The target is a YlxR family protein from Micrococcales: MRPASIRARMDGTGHLRTDRQPPSHAGRRTCVGCRRRDDRSALLRVVALADAGPAADLISVVPDPQERRPGRGAWLHPRADCFEQAVRRRALGRALRLRAALDLSAVQEHLAAQ

The starting binder is an antibody Fv: VH: QVQLQESGPGLVKPSETLSLTCTVSGFSTFPPNFHWVRQAPGKGLEWLGVIYHYTEAKYNTPFTSRLTISVDTSKNQFSLKLSSVTAADTAVYYCARIFNGALSHWGQGTLVTVSS VL: EIVLTQSPDFQSVTPKEKVTITCRASQSHSSRFHWYQQKPDQSPKLLIKHGSELGSGIPSRFSGSGSGTDFTLTINSLEAEDAATYYCQQYDISPRTFGQGTKLEIK

The site combines target strands at Leu58 to Val62 and Ala101 to Asp103, a loop carrying Asp51 and Asp57, and helices bearing Phe83, Val87, Arg88, Ser105, Gln108 and Glu109. Binder residues are labelled heavy or light, and unlabelled residues belong to the target. Numbering runs sequentially along each chain and follows no antibody scheme. All structures and effects on binding are computed predictions, not measurements. Each variant is compared with the parent sequence, the best design up to that point.

Relative to the parent sequence, light Arg32 to Tyr, in CDR-L1, is predicted to weaken the association. The arginine forms a salt bridge with target Asp51, rests against Ala52 and hydrogen bonds to the Leu58 backbone. Tyrosine still meets Ala52 and hydrogen bonds to Asp51, but it lacks the positive charge and the link to Leu58, and the pose shifts. A neutral hydroxyl seems an incomplete replacement for the guanidinium group.

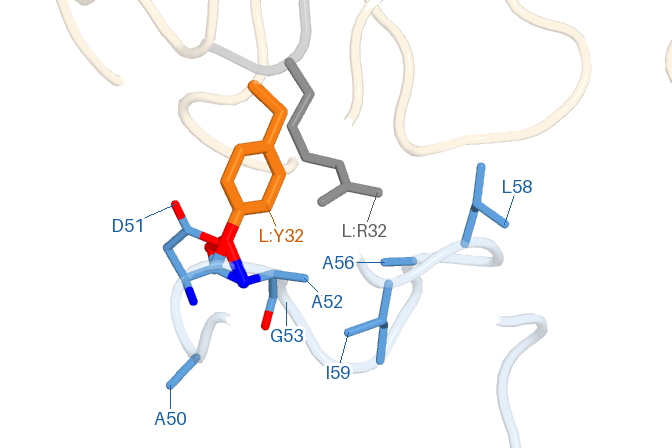
Light Arg32 to Tyr near target Asp51, Ala52 and Leu58, with the old side chain gray, the new one orange and target residues blue. Here and below, any dashes link polar atoms that lie close in one sampled model; a bond that most other predictions lack is treated as absent in the text.

For light Arg32 to Leu, predicted binding is lower. Leucine only grazes Asp51 and Ala52, and its side chain can make none of the arginine's polar bonds. A new hydrogen bond from heavy Asn33 to Asp103 does not make up the difference. The likely requirement here is a long, positively charged side chain, and arginine stays.

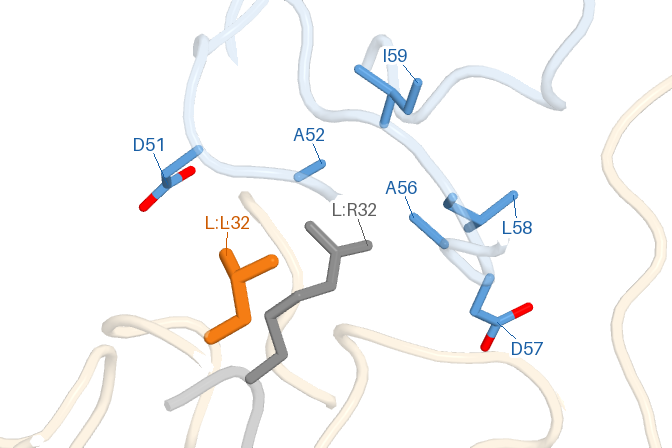
Light Arg32 to Leu, with target Asp51, Ala52 and Leu58.

The heavy Ile98 to Arg variant, altered in CDR-H3, is expected to bind worse. Isoleucine only brushes the target, whereas arginine forms salt bridges with Asp57 and Asp103 and hydrogen bonds with Leu58 and Ser105. Heavy Asn33 also gains a bond to Asp103, while the heavy Asn100 backbone loses its own. That loss, or the cost of stripping water from charged groups, may outweigh the additions, and isoleucine is retained.

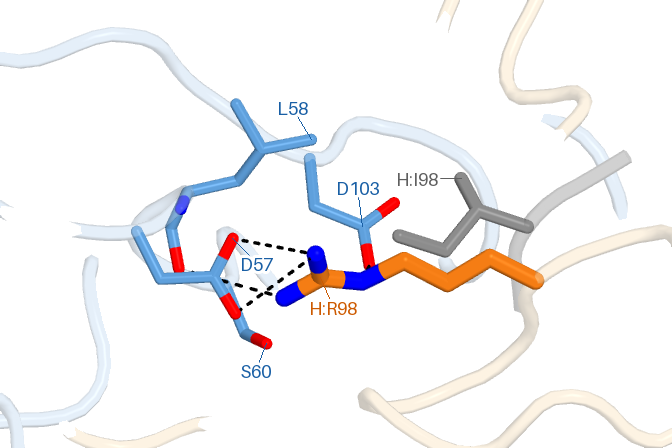
Heavy Ile98 to Arg among target Asp57, Leu58, Ser60 and Asp103.

Heavy Asn33 to Pro, in CDR-H1, weakens the modelled association and is set aside. Asparagine makes glancing contact with Leu58, Leu102 and Asp103, and proline has no lasting contact at all. Although heavy Phe30 now meets Phe83 and heavy His53 meets Leu104, the loop loses a potential hydrogen bond donor beside the target strand, which may matter in this pose.

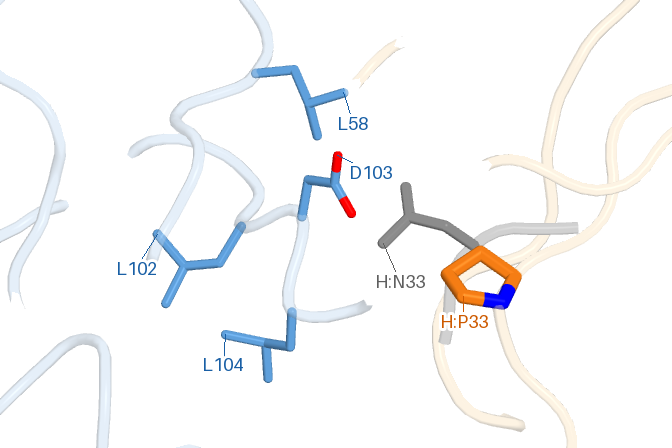
Heavy Asn33 to Pro beside target Leu58, Leu102, Asp103 and Leu104.

For heavy Asn100 to Glu combined with light Arg32 to Trp and light Ser94 to Tyr, computed binding is far lower. In the parent sequence, the heavy Asn100 backbone bonds to Asp103 and Ser105, light Arg32 pairs with Asp51, and light Ser94 lies against Asp57. The variant cannot be placed reliably on the target and is dropped. Removal of the arginine is a plausible contributor, but the effects cannot be separated.

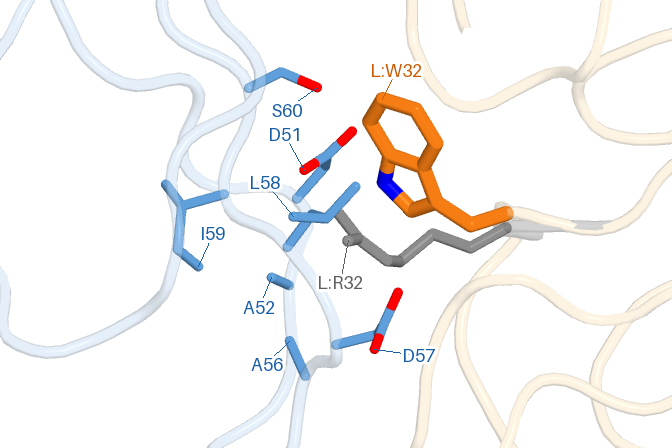
Light Arg32 to Trp, laid onto the earlier design's pose, near target Asp51, Ala52 and Leu58.

The heavy Pro31 to Phe variant is predicted to bind better. Proline at this CDR-H1 position touches Gln108. Phenylalanine keeps that contact and extends to target Phe83, while heavy Asn33 gains a hydrogen bond to Asp103. The larger ring probably helps by covering nonpolar surface between the target helices. This variant becomes the parent sequence.

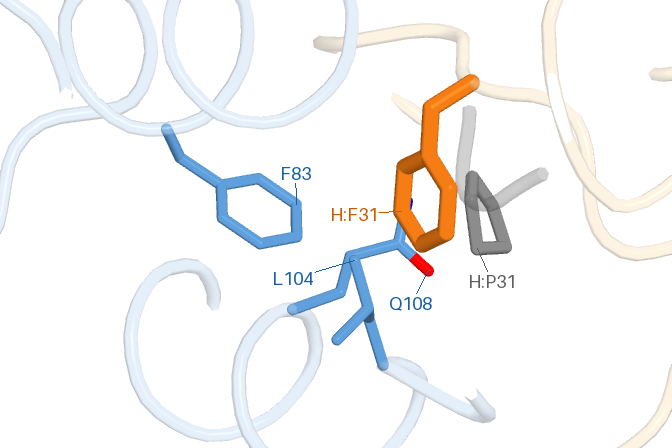
Heavy Pro31 to Phe, with target Phe83, Leu104 and Gln108.

Relative to this new parent, heavy Gly101 to Ala strengthens the predicted association and is carried forward. Either residue bonds to Asp103 through its backbone, and the bond from heavy Asn33 to Asp103 disappears, so the contacts do not explain the gain. One possibility is that alanine, being less flexible than glycine, holds CDR-H3 closer to its bound shape.

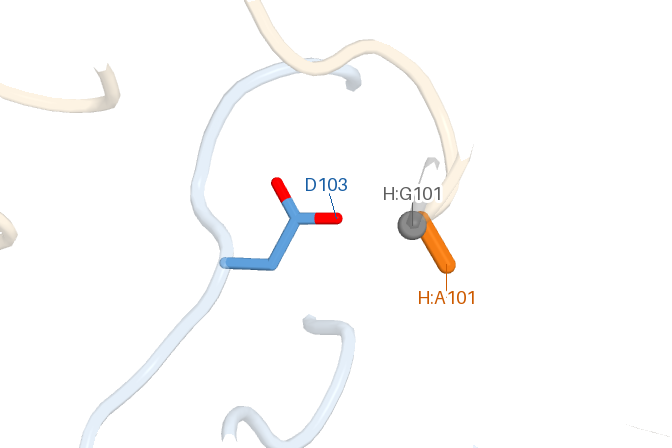
Heavy Gly101 to Ala next to target Asp103.

With heavy Asn33 to Pro, heavy Lys58 to Tyr and light Ile93 to Thr together, expected binding is far lower. In the current parent, heavy Asn33 bonds to the backbone of Leu104 and Ser105, heavy Lys58 bonds to the Asp57 backbone, and light Ile93 rests on Ala55. No dependable arrangement emerges for the variant, so its contacts are unknown and no single substitution can be blamed. None is kept.

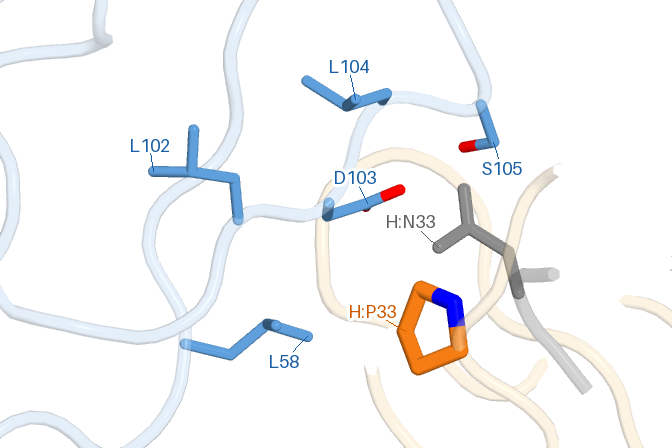
Heavy Asn33 to Pro near target Leu58 and Leu102 through Ser105.

The heavy Pro32 to Asn variant is modelled as binding worse. Proline has no persistent partner on the target, whereas asparagine lies against Ser105, and nearby heavy Phe30 gains contact with Glu84, Val87 and Arg88. However, heavy Thr29 loses its backbone bond to Gln108, and heavy His53 loses its bonds to the backbone of Val87 and Arg88. The loops appear to trade hydrogen bonds for packing at a net cost, and the parent sequence stands.

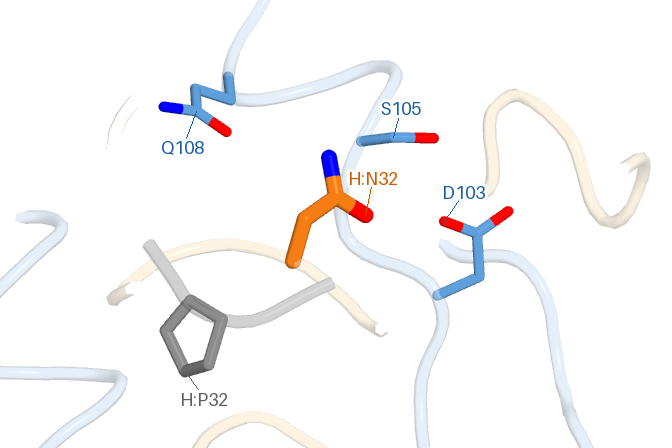
Heavy Pro32 to Asn, with target Asp103, Ser105 and Gln108.

Heavy Pro32 to Asn, heavy Asn100 to Glu and light Ser94 to Leu jointly strengthen the computed association, and all three enter the parent sequence. In a shifted pose, heavy Asn32 hydrogen bonds to Gln108. Heavy Glu100 keeps the backbone bond to Ser105, adds another to Asp103 and lies against Val62 and Ala106, perhaps thanks to its longer side chain. Light Leu94 remains against Asp57 but gives up the serine's backbone bond with Ala55.

Elsewhere, heavy Phe30 settles onto Val87 and Arg88 and heavy Asn33 bonds to the Leu102 backbone, while heavy Thr29 loses its bond to Gln108 and heavy His53 leaves Val87. The gain belongs to the combination. Heavy Asn32 alone is unfavorable, so its companions either change its effect or outweigh it.

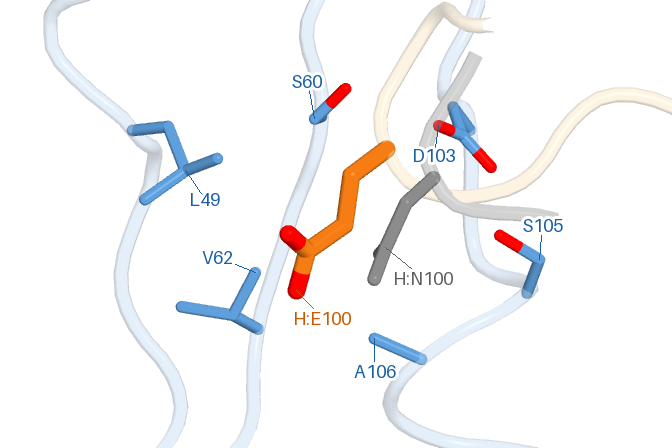
Heavy Asn100 to Glu among target Val62, Asp103, Ser105 and Ala106.

For light Asp92 to Tyr, in CDR-L3, predicted binding is far lower. Aspartate hydrogen bonds to the Gly53 backbone, whereas tyrosine merely leans on that residue. Bonds from light Ser30 to the Asp51 backbone and from heavy His53 to the Leu102 backbone also vanish, as does the contact of heavy Glu100 with Val62. The bulky ring may disturb how the antibody sits on the target loop, and aspartate stays.

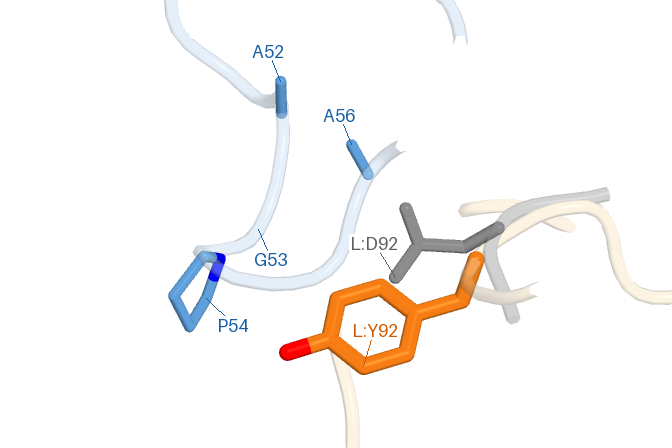
Light Asp92 to Tyr beside target Ala52, Gly53, Pro54 and Ala56.

The heavy Lys58 to Tyr variant, altered in CDR-H2, is expected to bind far worse and is discarded. In the present pose neither residue stays in touch with the target, so direct contacts offer no explanation. Heavy Phe30 gains contact with Glu84, but heavy Tyr52 loses its bond to Asp57, light Ser30 loses its bond to Asp51, and heavy Glu100 leaves Val62. The lysine may support neighboring residues or supply useful charge near the acidic loop.

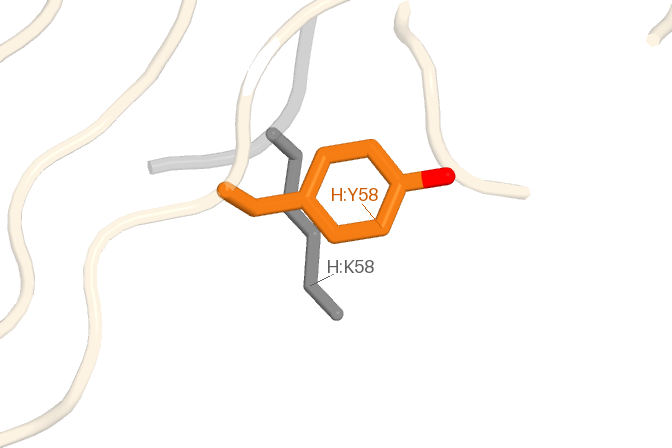
Heavy Lys58 to Tyr, with no target residue close enough to be drawn.

Applied to the current parent sequence, heavy Asn33 to Pro leaves the predicted association about the same. Proline trades the asparagine's bond to the Leu102 backbone for packing against Leu58, and heavy His53 also loses its bond to Leu102. The new nonpolar contact may offset these losses, which would fit the penalty in the starting design, where proline finds no such partner. Asparagine is retained.

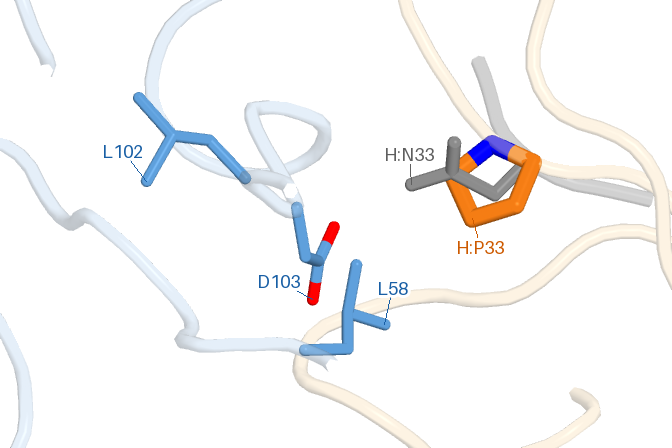
Heavy Asn33 to Pro, with target Leu58, Leu102 and Asp103.

For heavy Asn33 to Pro together with heavy His53 to Ile and heavy Ile98 to Leu, modelled binding is lower. The proline rests on Asp103 and the new isoleucine only skims Val87, Leu102 and Leu104, so neither preserves its predecessor's bond to the Leu102 backbone. Heavy Leu98 keeps contact with Asp103 and adds a backbone bond to Ser105, which heavy Asn32 now touches. Meanwhile, backbone bonds from heavy Glu100 to Ser105 and from heavy Ala101 to Asp103 are lost. Erosion of this network is a likely cause, and the set is not adopted.

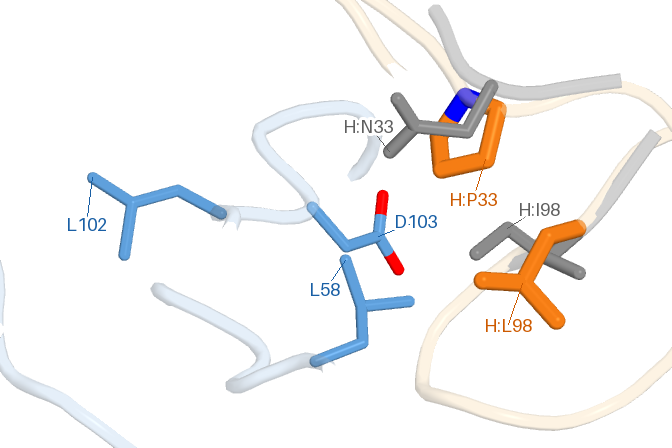
Heavy Ile98 to Leu and heavy Asn33 to Pro near target Leu58, Leu102 and Asp103.

The variant combining heavy Asn33 to Pro, heavy Lys58 to Tyr and light Asp92 to Tyr is predicted to bind far worse. Hydrogen bonds to the Leu102 and Gly53 backbones give way to faint contact and simple packing, respectively, and heavy Tyr58 finds no steady partner. Light Ser30 loses its hold on Asp51 and Ala52, and heavy Glu100 leaves Val62. A new salt bridge from heavy Glu56 to Arg90 and contact between heavy Asn32 and Ser105 do not compensate. The result agrees with the cost of each tyrosine alone, and the parent is unchanged.

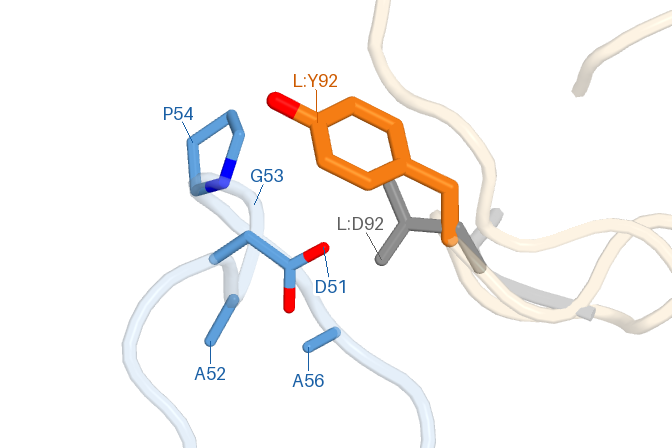
Light Asp92 to Tyr by target Asp51, Ala52, Gly53 and Pro54.

Heavy Ile98 to Val does not appreciably alter the computed association. Isoleucine lies against Asp103, whereas the shorter valine only just reaches Leu58, Asp103 and Ser105, and heavy Glu100 loses contact with Val62. A small, branched, nonpolar residue seems sufficient here, but valine offers no advantage and isoleucine remains.

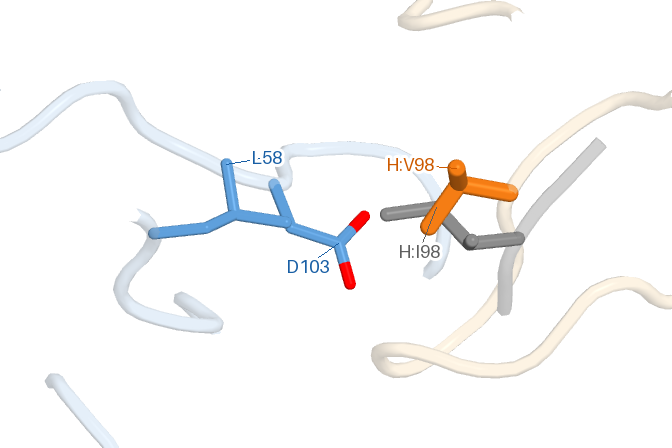
Heavy Ile98 to Val, with target Leu58 and Asp103.

The best design overall carries heavy Pro31 to Phe, heavy Pro32 to Asn, heavy Asn100 to Glu, heavy Gly101 to Ala and light Ser94 to Leu. It is predicted to bind far better than the starting antibody, and its interface is modelled with confidence.

Its sequence is: VH: QVQLQESGPGLVKPSETLSLTCTVSGFSTFFNNFHWVRQAPGKGLEWLGVIYHYTEAKYNTPFTSRLTISVDTSKNQFSLKLSSVTAADTAVYYCARIFEAALSHWGQGTLVTVSS VL: EIVLTQSPDFQSVTPKEKVTITCRASQSHSSRFHWYQQKPDQSPKLLIKHGSELGSGIPSRFSGSGSGTDFTLTINSLEAEDAATYYCQQYDILPRTFGQGTKLEIK

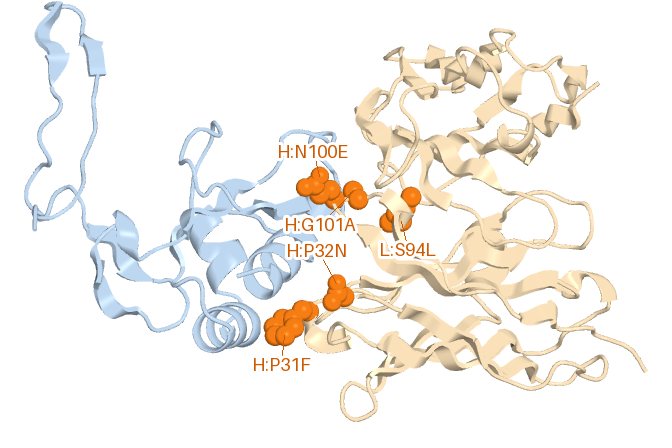
The whole final complex, with the target pale blue, the binder pale orange and side chains that differ from the start as orange spheres.

The predictions favor a binder that meets each part of this site with different chemistry. The target helices suit aromatic side chains: heavy Phe31 against Phe83, Glu84 and Val87, accompanied by heavy Phe27, heavy Phe30 and heavy Phe99, with heavy Arg97 pairing with Glu109. The stretch from Leu102 to Ser105 suits hydrogen bonding, supplied by heavy Asn33, heavy His53 and the CDR-H3 backbone. There, alanine is preferred to glycine at heavy position 101, and isoleucine or valine serves at heavy position 98. Heavy Asn32, heavy Glu100 and light Leu94 are favored as a set. The acidic loop suits charged and polar partners, with light Arg32 at Asp51, light Arg96 and heavy Tyr52 at Asp57, and compact light Asp92 at the Gly53 backbone.

The predictions disfavor tyrosine or leucine in place of light Arg32, arginine at heavy position 98 despite its salt bridges, and especially tyrosine at light position 92 or heavy position 58, even though the latter has no steady contact with the target. Proline at heavy position 33 is neutral at best. Added contacts are best judged by what happens to the hydrogen bonds and packing around them.